The target is a ketosteroid isomerase-like protein from Actinomycetes.

Target sequence: MSIEANKAVVRRWLNRKTRMEVIEPGRYRVVDTPGIPDTDDFETIMKYDEQDNLGQYFEDVTVTVGDLIAEGDKVVVSVTATGTTTAPFRHLTTGVTIPAGKTITRRVVTILTVDDGKVVEERTHEDRLGILEQLGLVPTH

Starting minibinder: PEEIPAKDAAVGFGSRSSLLDSVKDYLAAPDDDEEKQLEKVERLAKNSPRLKELFLRILEEVRRERRQ

A model of the two together, with the target as the first chain:
Amino acid sequence: MSIEANKAVVRRWLNRKTRMEVIEPGRYRVVDTPGIPDTDDFETIMKYDEQDNLGQYFEDVTVTVGDLIAEGDKVVVSVTATGTTTAPFRHLTTGVTIPAGKTITRRVVTILTVDDGKVVEERTHEDRLGILEQLGLVPTH
Amino acid sequence: PEEIPAKDAAVGFGSRSSLLDSVKDYLAAPDDDEEKQLEKVERLAKNSPRLKELFLRILEEVRRERRQ
């Protein structure tokens, strides 16, 4: 498939309304993603995704796609999400308690493999250190 | 850079953009009757009995949530 077709697949993957059009649960795997063991078990993938499901704690959320770059069967997408906490909560992946009224920006880069119009592999990197810096928990120079 | 409305984003802060939410939206679209919902379960699961059981559980969860 062309790189433009692969980008279109990933644009559907990014949208809640169209995402399941481009996922085949028996042919989807998550690899090389910190905090998640490599897996092709869709129920397990859903469980880990749910553990990172923080939206209930945020208001004024914006989501911006930065780069969308395709070559071969790979598409790289960068996403920046900003939101403001509505109540204190403990962020399970970092163990840090985030107070109410904090504006947090998450920066994520995902590398997707596209095969025959479907996303078949996901590997995601998130700037966790950046979150701690925003909370004042890391010395900066 | 392209902004995606938060309610439509499948990535970011989750909750209304989680993978589970996308599955629920697909399996239980507003105009689908029970026969269509079961057809969608079969389409997602293909020949996997384990995936079929998973998606049937999710469909029942959505039906329960709507009764509340």
């Amino acid at each position: 498939m062309s790189i433009e077709a692969n980008k279109a697949v990933v644009r559907r993957w990014l949208n809640r309304k169209t995402r399941m059009e481009v996922i085949e649960p028996g042919r989807y795997r998550v690899v090389d993603t910190p905090g998640i063991p490599d897996t092709d078990d869709f129920e397990t993938i859903m469980k880990y995704d749910e553990q990172d499901n923080l939206g209930q704690y945020f208001e004024d959320v914006t989501v911006t796609v930065g780069d969308l770059i395709a070559e071969g069967d790979k598409v790289v997408v960068s996403v920046t999400a900003t939101g403001t906490t509505t109540a204190p909560f403990r962020h399970l992946t970092t163990g840090v308690t985030i107070p109410a009224g904090k504006t947090i920006t998450r920066r994520v880069v995902t590398i997707l493999t596209v095969d025959d119009g479907k996303v078949v592999e996901e590997r995601t990197h998130e700037d966790r250190l950046g979150i701690l810096e925003q909370l004042g928990l890391v010395p900066t120079h | 850079p392209e902004e995606i409305p938060a309610k439509d984003a499948a990535v970011g802060f989750g909750s209304r953009s989680s993978l589970l939410d996308s599955v629920k939206d697909y399996l239980a679209a507003p105009d689908d009757d029970e026969e269509k919902q079961l057809e969608k379960v079969e389409r997602l699961a293909k020949n996997s009995p384990r995936l079929k059981e998973l998606f049937l559980r999710i469909l029942e969860e959505v039906r329960r949530e709507r009764r509340q």

Every structure and every effect on binding here is a computer prediction, not a measurement.

How would predicted binding shift if the binder took on I4L, V11Q, L19M and L51A? It would likely weaken a lot. M19 reaches further than leucine, adding the target's I23 and Y28, but the polar Q11 loses target L14, and A51 no longer reaches target P25. Those lost hydrophobic contacts may outweigh the gain, so the starting binder remains the working design.

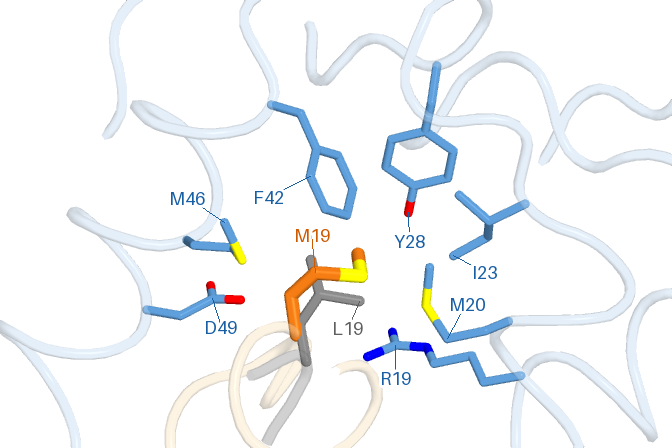
L19M near target I23, Y28 and F42, with the old side chain gray, the new one orange and target residues blue. Dashes in these pictures mark polar contacts in a single prediction; a bond that most other predictions lack is treated as absent in the text.

Do P1R, E2S, L51R and I58M strengthen predicted binding? No, it gets weaker in the model. S2 keeps the backbone hydrogen bond to target V65, R51 still rests on target P25, and M58 on target M46. Binder S22 slips off target M20, but otherwise the contacts offer little explanation.

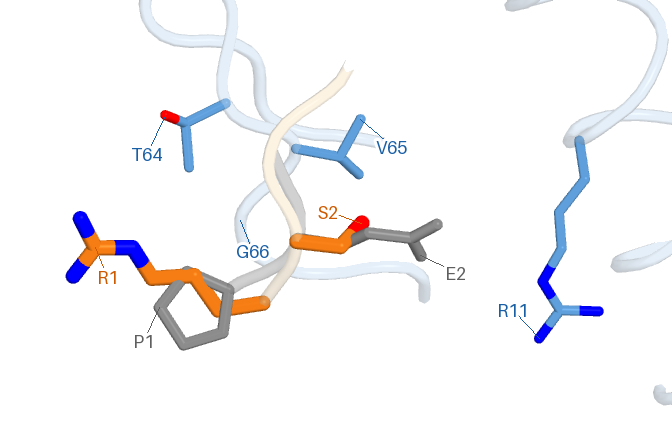
E2S and P1R beside target T64, V65 and G66.

What's the predicted effect of E2Q, I4V, A9L and R50L? Neutral. Binder positions 2 and 4 give up their backbone hydrogen bonds to target V65 and V63, and L50 forfeits salt bridges to target D41 and E43. The larger L9 adds contact with target V65. Either that compensates or the lost bonds matter little. The working design is unchanged.

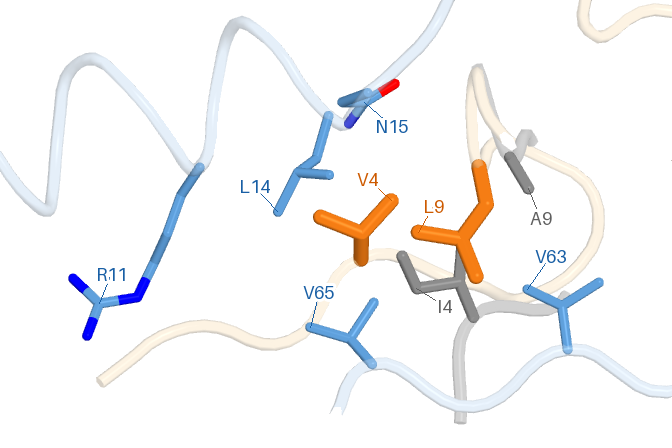
A9L and I4V near target N15, V63 and V65.

Is the A10M, L19F, L20Q, L44F variant predicted to bind more tightly than the working design? No, it is expected to bind far less tightly. M10 and F19 both touch more of the target, yet their backbones lose hydrogen bonds to target R19 and D49, respectively. The extra bulk may push the binder's main chain out of place.

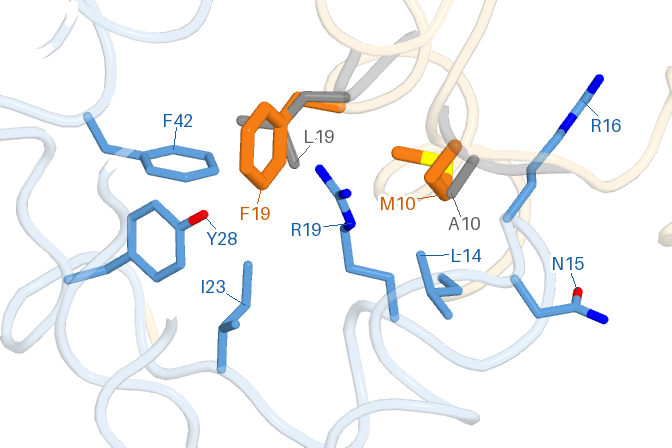
L19F and A10M among target L14, R19, Y28 and F42.

How would predicted binding respond to S15K, R16Y, L19M and D25A? It would probably strengthen, and this becomes the working design. M19 extends to target I23 and Y28 while keeping the backbone bond to D49, a plausible benefit of a flexible, nonpolar side chain. Y16 also removes a positive charge beside the target's own R16. The gain comes despite A25 losing a salt bridge to that arginine and K15 losing a backbone bond to target N53, though no mutation can be credited alone.

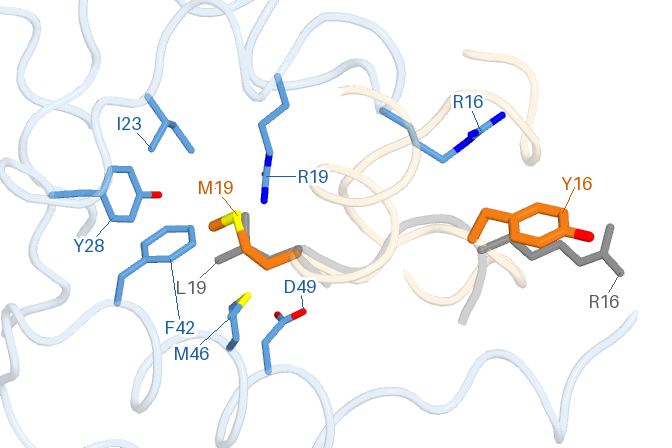
L19M and R16Y with target R16, I23, Y28 and D49.

Do S22Q, R43Y, R50H and L51V improve predicted binding? No, it gets much weaker in the model. Q22 hydrogen-bonds to target R19 but leaves M20, Y43 bonds to target E21 and K118, and H50 trades its salt bridges for a hydrogen bond to target D41. Meanwhile, binder M19 loses target I23 and Y28. The new polar bonds seem a poor exchange for that packing.

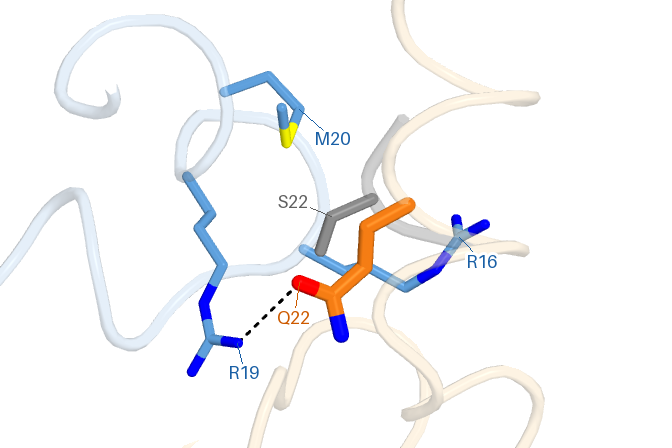
S22Q beside target R16, R19 and M20.

What do P1S, S18T, D21S and R50K do to predicted binding? The effect is positive, and all four join the working design. T18 keeps serine's hydrogen bond to target E50 and now packs against that residue too, as its extra methyl group might allow. K50 retains the salt bridge to target D41, though not E43, while S1 and S21 only graze the target. A snugger fit at position 18 is one possible explanation.

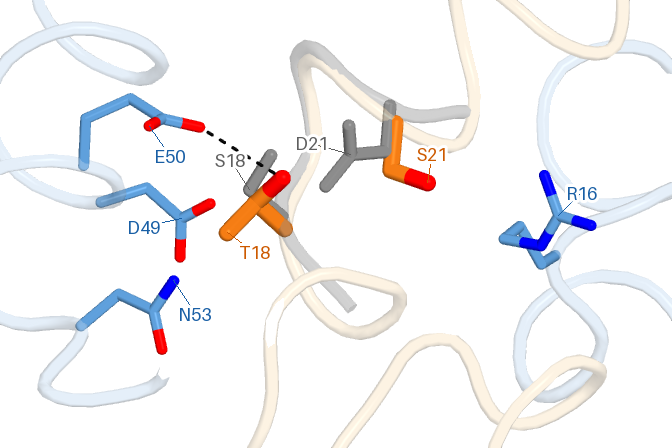
S18T and D21S near target R16, E50 and N53.

Would Y16F, A25V, L51F and L54E be expected to give tighter binding than the working design? No, predicted binding is far looser. E54 puts a negative charge next to target E43, where leucine packed without any repulsion. F16 moves from target R16 to Y48, and binder T18 loses its hold on target E50 and N53. F51 adds contact with target G26 and F42, apparently too little to compensate.

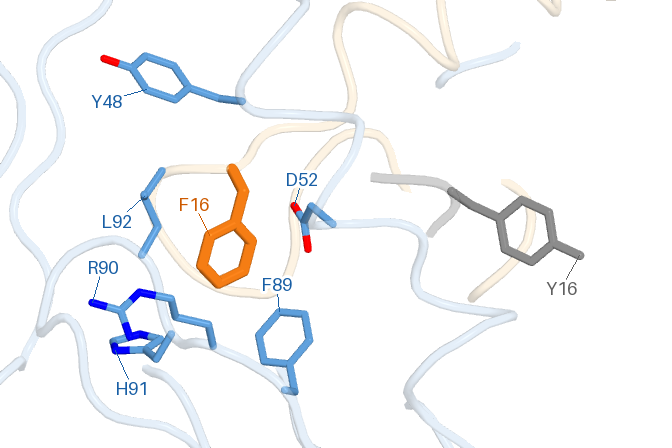
Y16F near target Y48, D52 and F89, with the old binder overlaid on the new pose.

What would happen to predicted binding with A10G, V11A, S21N and V23Y? It would likely weaken sharply. G10 keeps its backbone bonds but has no side chain to set against target L14, N15 and R19. A11 gives up valine's packing with target W13, L14 and V79. Y23 adds target M46, but trimming the binder's loop probably leaves this hydrophobic patch underfilled.

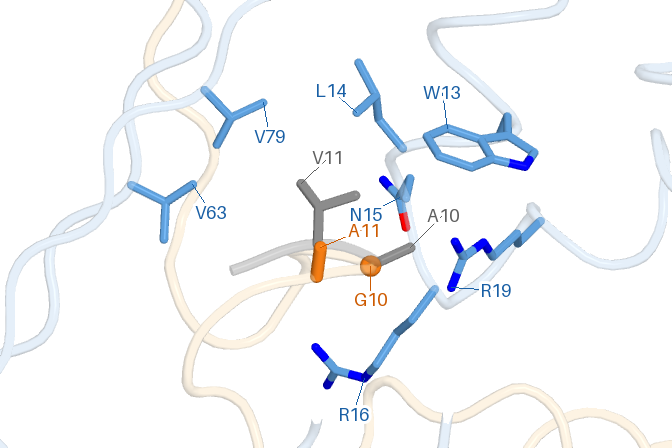
A10G and V11A facing target W13, L14, R19 and V79.

Do G14S, D31G, K36E and N47G strengthen predicted binding? No, it stays about the same in the model, and they are not kept. S14 picks up contact with target V61. The other three positions have no lasting contact with the target before or after, which may be why even a charge reversal passes unnoticed.

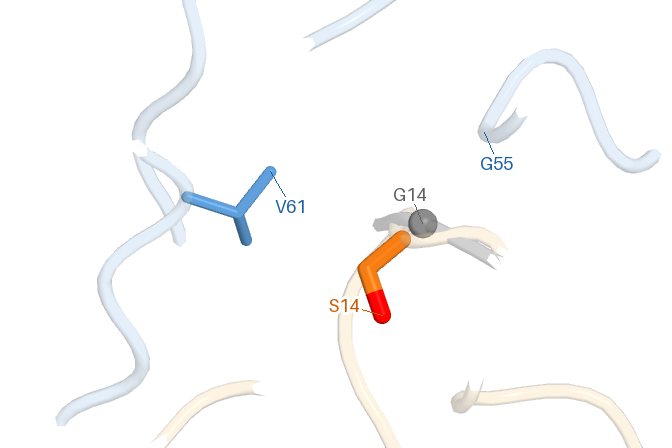
G14S next to target G55 and V61.

What's the predicted effect of A9S, A10M, M19N and I58V? Negative. N19 hydrogen-bonds to target R19 and D49 but abandons I23, Y28 and M46, suggesting that a short polar side chain cannot stand in for methionine. M10 again loses the backbone bond to target R19, and the neighboring V11 comes away from target W13 and L14. The shorter V58 only brushes target M46.

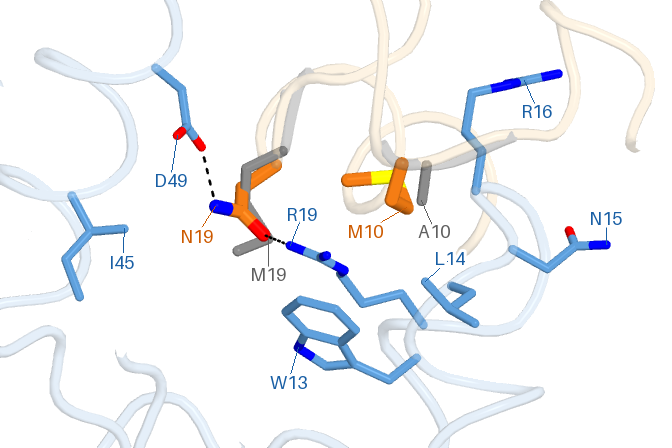
M19N and A10M among target L14, R19 and D49.

Does the I4Y, A10E, S22T, K46R variant bind more tightly in the model? No, far less tightly, according to the prediction. R46 gains a salt bridge to target E24, but E10 loses alanine's packing and Y4 loses the backbone bond to target V63. The whole binder shifts, pulling its F13 off target F58 and V61, so the damage seems to spread beyond the mutated sites.

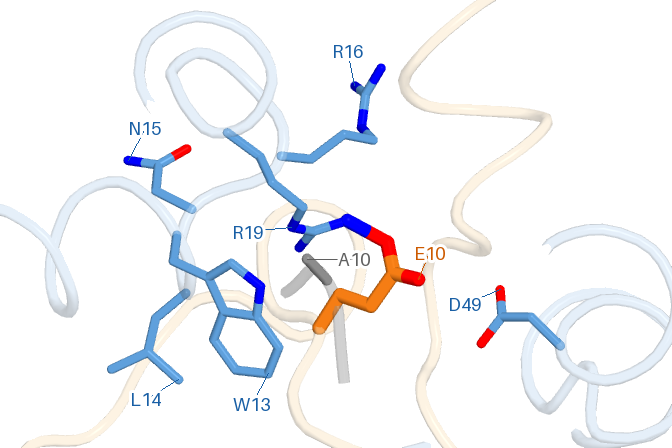
A10E near target L14, N15, R19 and D49.

How would predicted binding shift with E2T, A10K, K50R and R57K? It would likely weaken. K10 reaches target D49 for a salt bridge, but loses the backbone bond to target R19, and binder V11 again leaves target W13 and L14. A long side chain at position 10 may unseat the loop. Salt bridges also vanish between binder position 57 and target E43, and between binder D8 and target K17.

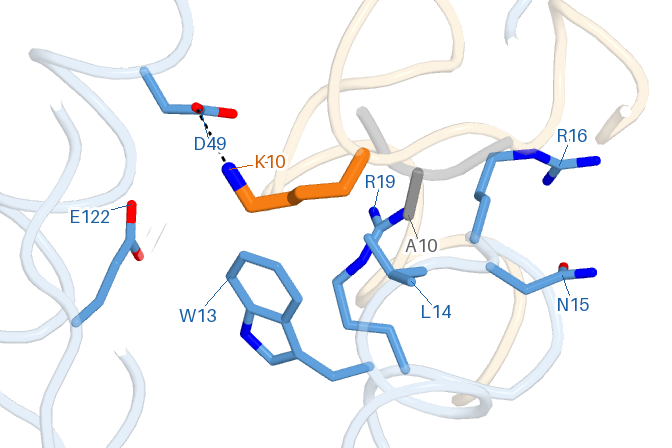
A10K with target W13, L14, R19 and D49.

Are E2F, A9V, S22E and Y26Q predicted to strengthen binding? No, it is expected to get much weaker. F2 lies against target R11, L14, V65 and L68, but backbone bonds from binder positions 2 and 4 to the target's strand disappear. Those were lost earlier at no net cost, so they are an incomplete explanation. E22 also trades packing on target M20 for a salt bridge to R19.

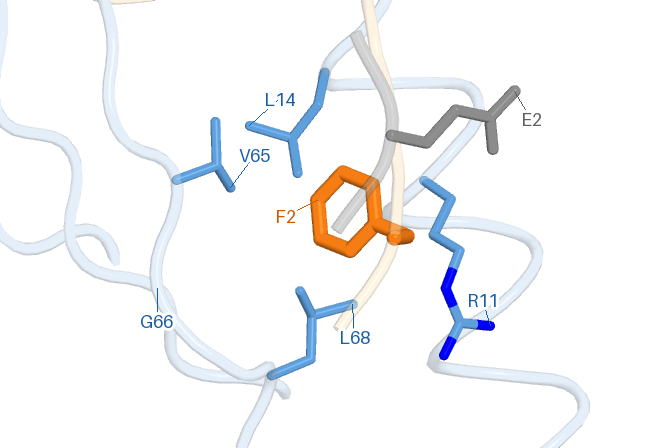
E2F near target R11, L14, V65 and L68, with the old binder overlaid on the new pose.

What effect do K15N, M19W, L20N and L44F have on predicted binding? A strongly negative one. W19 touches a broad stretch of the target but loses M46, and N20 gives up leucine's packing on target M46 and E50. Binder T18 loses its hydrogen bond to target E50 as well. Tryptophan may be too bulky for its neighbors to stay seated.

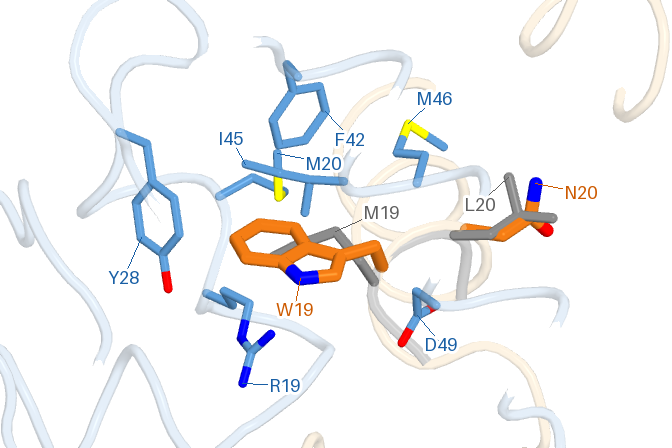
M19W and L20N among target Y28, F42, M46 and D49.

Is the S1N, A10V, L44Y, K50Y variant expected to bind more tightly than the working design? No, much less tightly in the model. Even valine at position 10 comes with the loss of the backbone bond to target R19 and of binder V11's contacts with target W13 and L14. Y44 adds a hydrogen bond to the backbone of target M20, while Y50 drops the salt bridge to target D41.

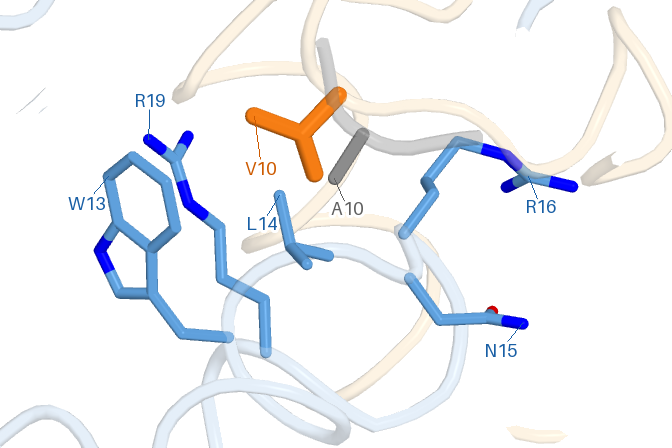
A10V beside target W13, L14 and R19.

How would E2S, A6S, V11I and S22H change predicted binding? It would probably weaken. S6 and H22 gain hydrogen bonds to target V63 and R19, respectively, but binder positions 2, 4 and 10 lose backbone bonds. I11 keeps target W13 and V79 yet loses L14, hinting that shape matters here as well as hydrophobicity.

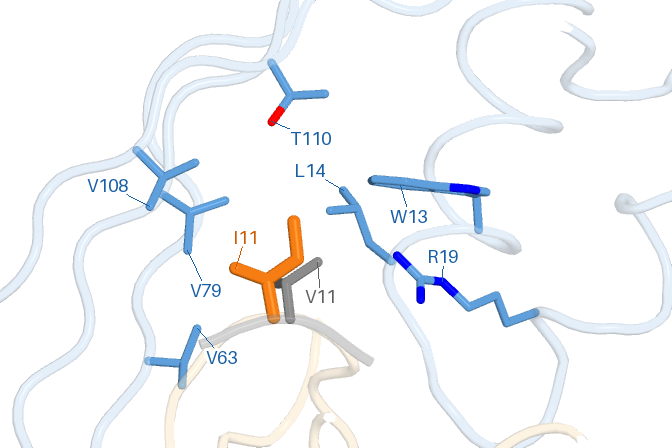
V11I facing target W13, L14 and V79.

Do A6I, A9I, A10E and V23Y strengthen predicted binding? No, it gets far weaker in the model. The binder shifts, I6 and E10 make no stable contact, and binder K7 and D8 lose their backbone bonds to target R16. Y23 again adds target M46, but the loop appears unable to accommodate this set of larger side chains.

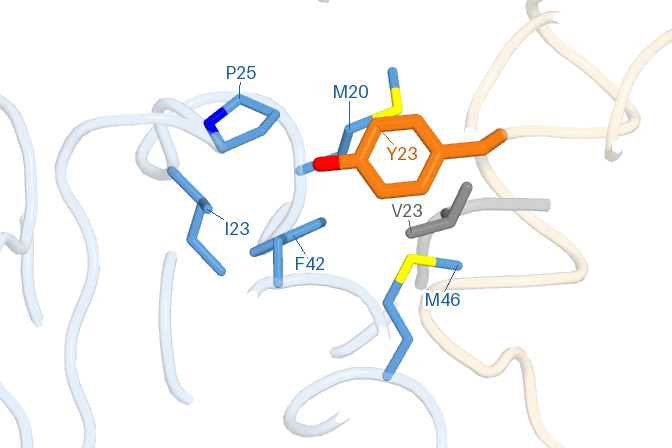
V23Y near target M20, F42 and M46.

What's the predicted effect of I4L, A6P, T18S and M19R? Negative. L4 and P6 preserve the existing contacts. R19 on the binder forms salt bridges with target D49 and E122, but sits close to the target's own positive R19 and loses I23 and Y28. S18 also lets go of target E50 and N53, so the new charge pairs probably fail to repay the lost fit.

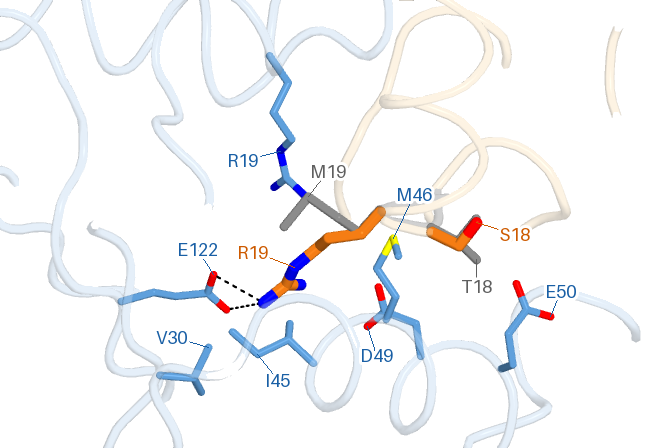
M19R and T18S near target R19, D49, E50 and E122.

The best design overall carries P1S, S15K, R16Y, S18T, L19M, D21S, D25A and R50K. It is predicted to bind far better than the starting binder, with a confidently modelled interface.

Final sequence: SEEIPAKDAAVGFGKYSTMLSSVKAYLAAPDDDEEKQLEKVERLAKNSPKLKELFLRILEEVRRERRQ

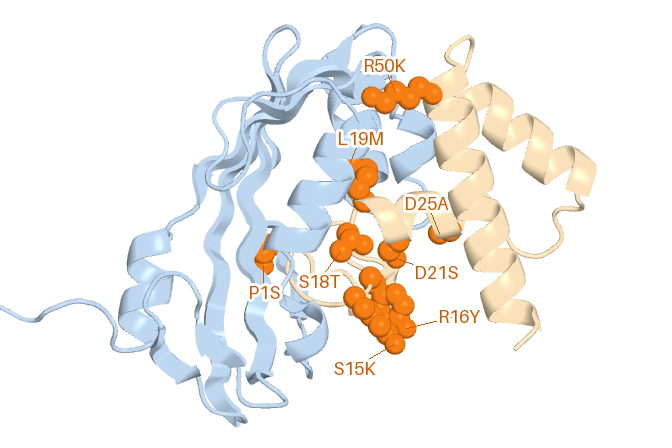
The final complex, with the target pale blue, the binder pale orange and side chains that differ from the start as orange spheres.

So what does this target want? The predictions favor a closely fitted N-terminal loop whose backbone bonds to target L14, R16, R19, V63 and V65. Binder position 10 seems to need alanine, and position 11 valine against target W13, L14 and V79. Every design that changed either fared worse, though always with other mutations present. Binder F13, never mutated, sits among target F58, V61, A81 and I104.

Along the helices, the predictions favor flexible, nonpolar methionine at binder position 19, reaching target I23, Y28, F42 and M46, with threonine at 18 against target E50. The best design keeps a small S22 and aliphatic L20, V23, L44 and L51 around target M20, P25, F42 and M46. Its K50 and R57 meet target D41 and E43, while binder positions 31, 36 and 47 appear tolerant.

The predictions argue against aromatic or polar replacements at binder position 19, an acid beside target E43, and extra bulk that disturbs the loop. Designs that gained a hydrogen bond or salt bridge while giving up close packing generally fared worse.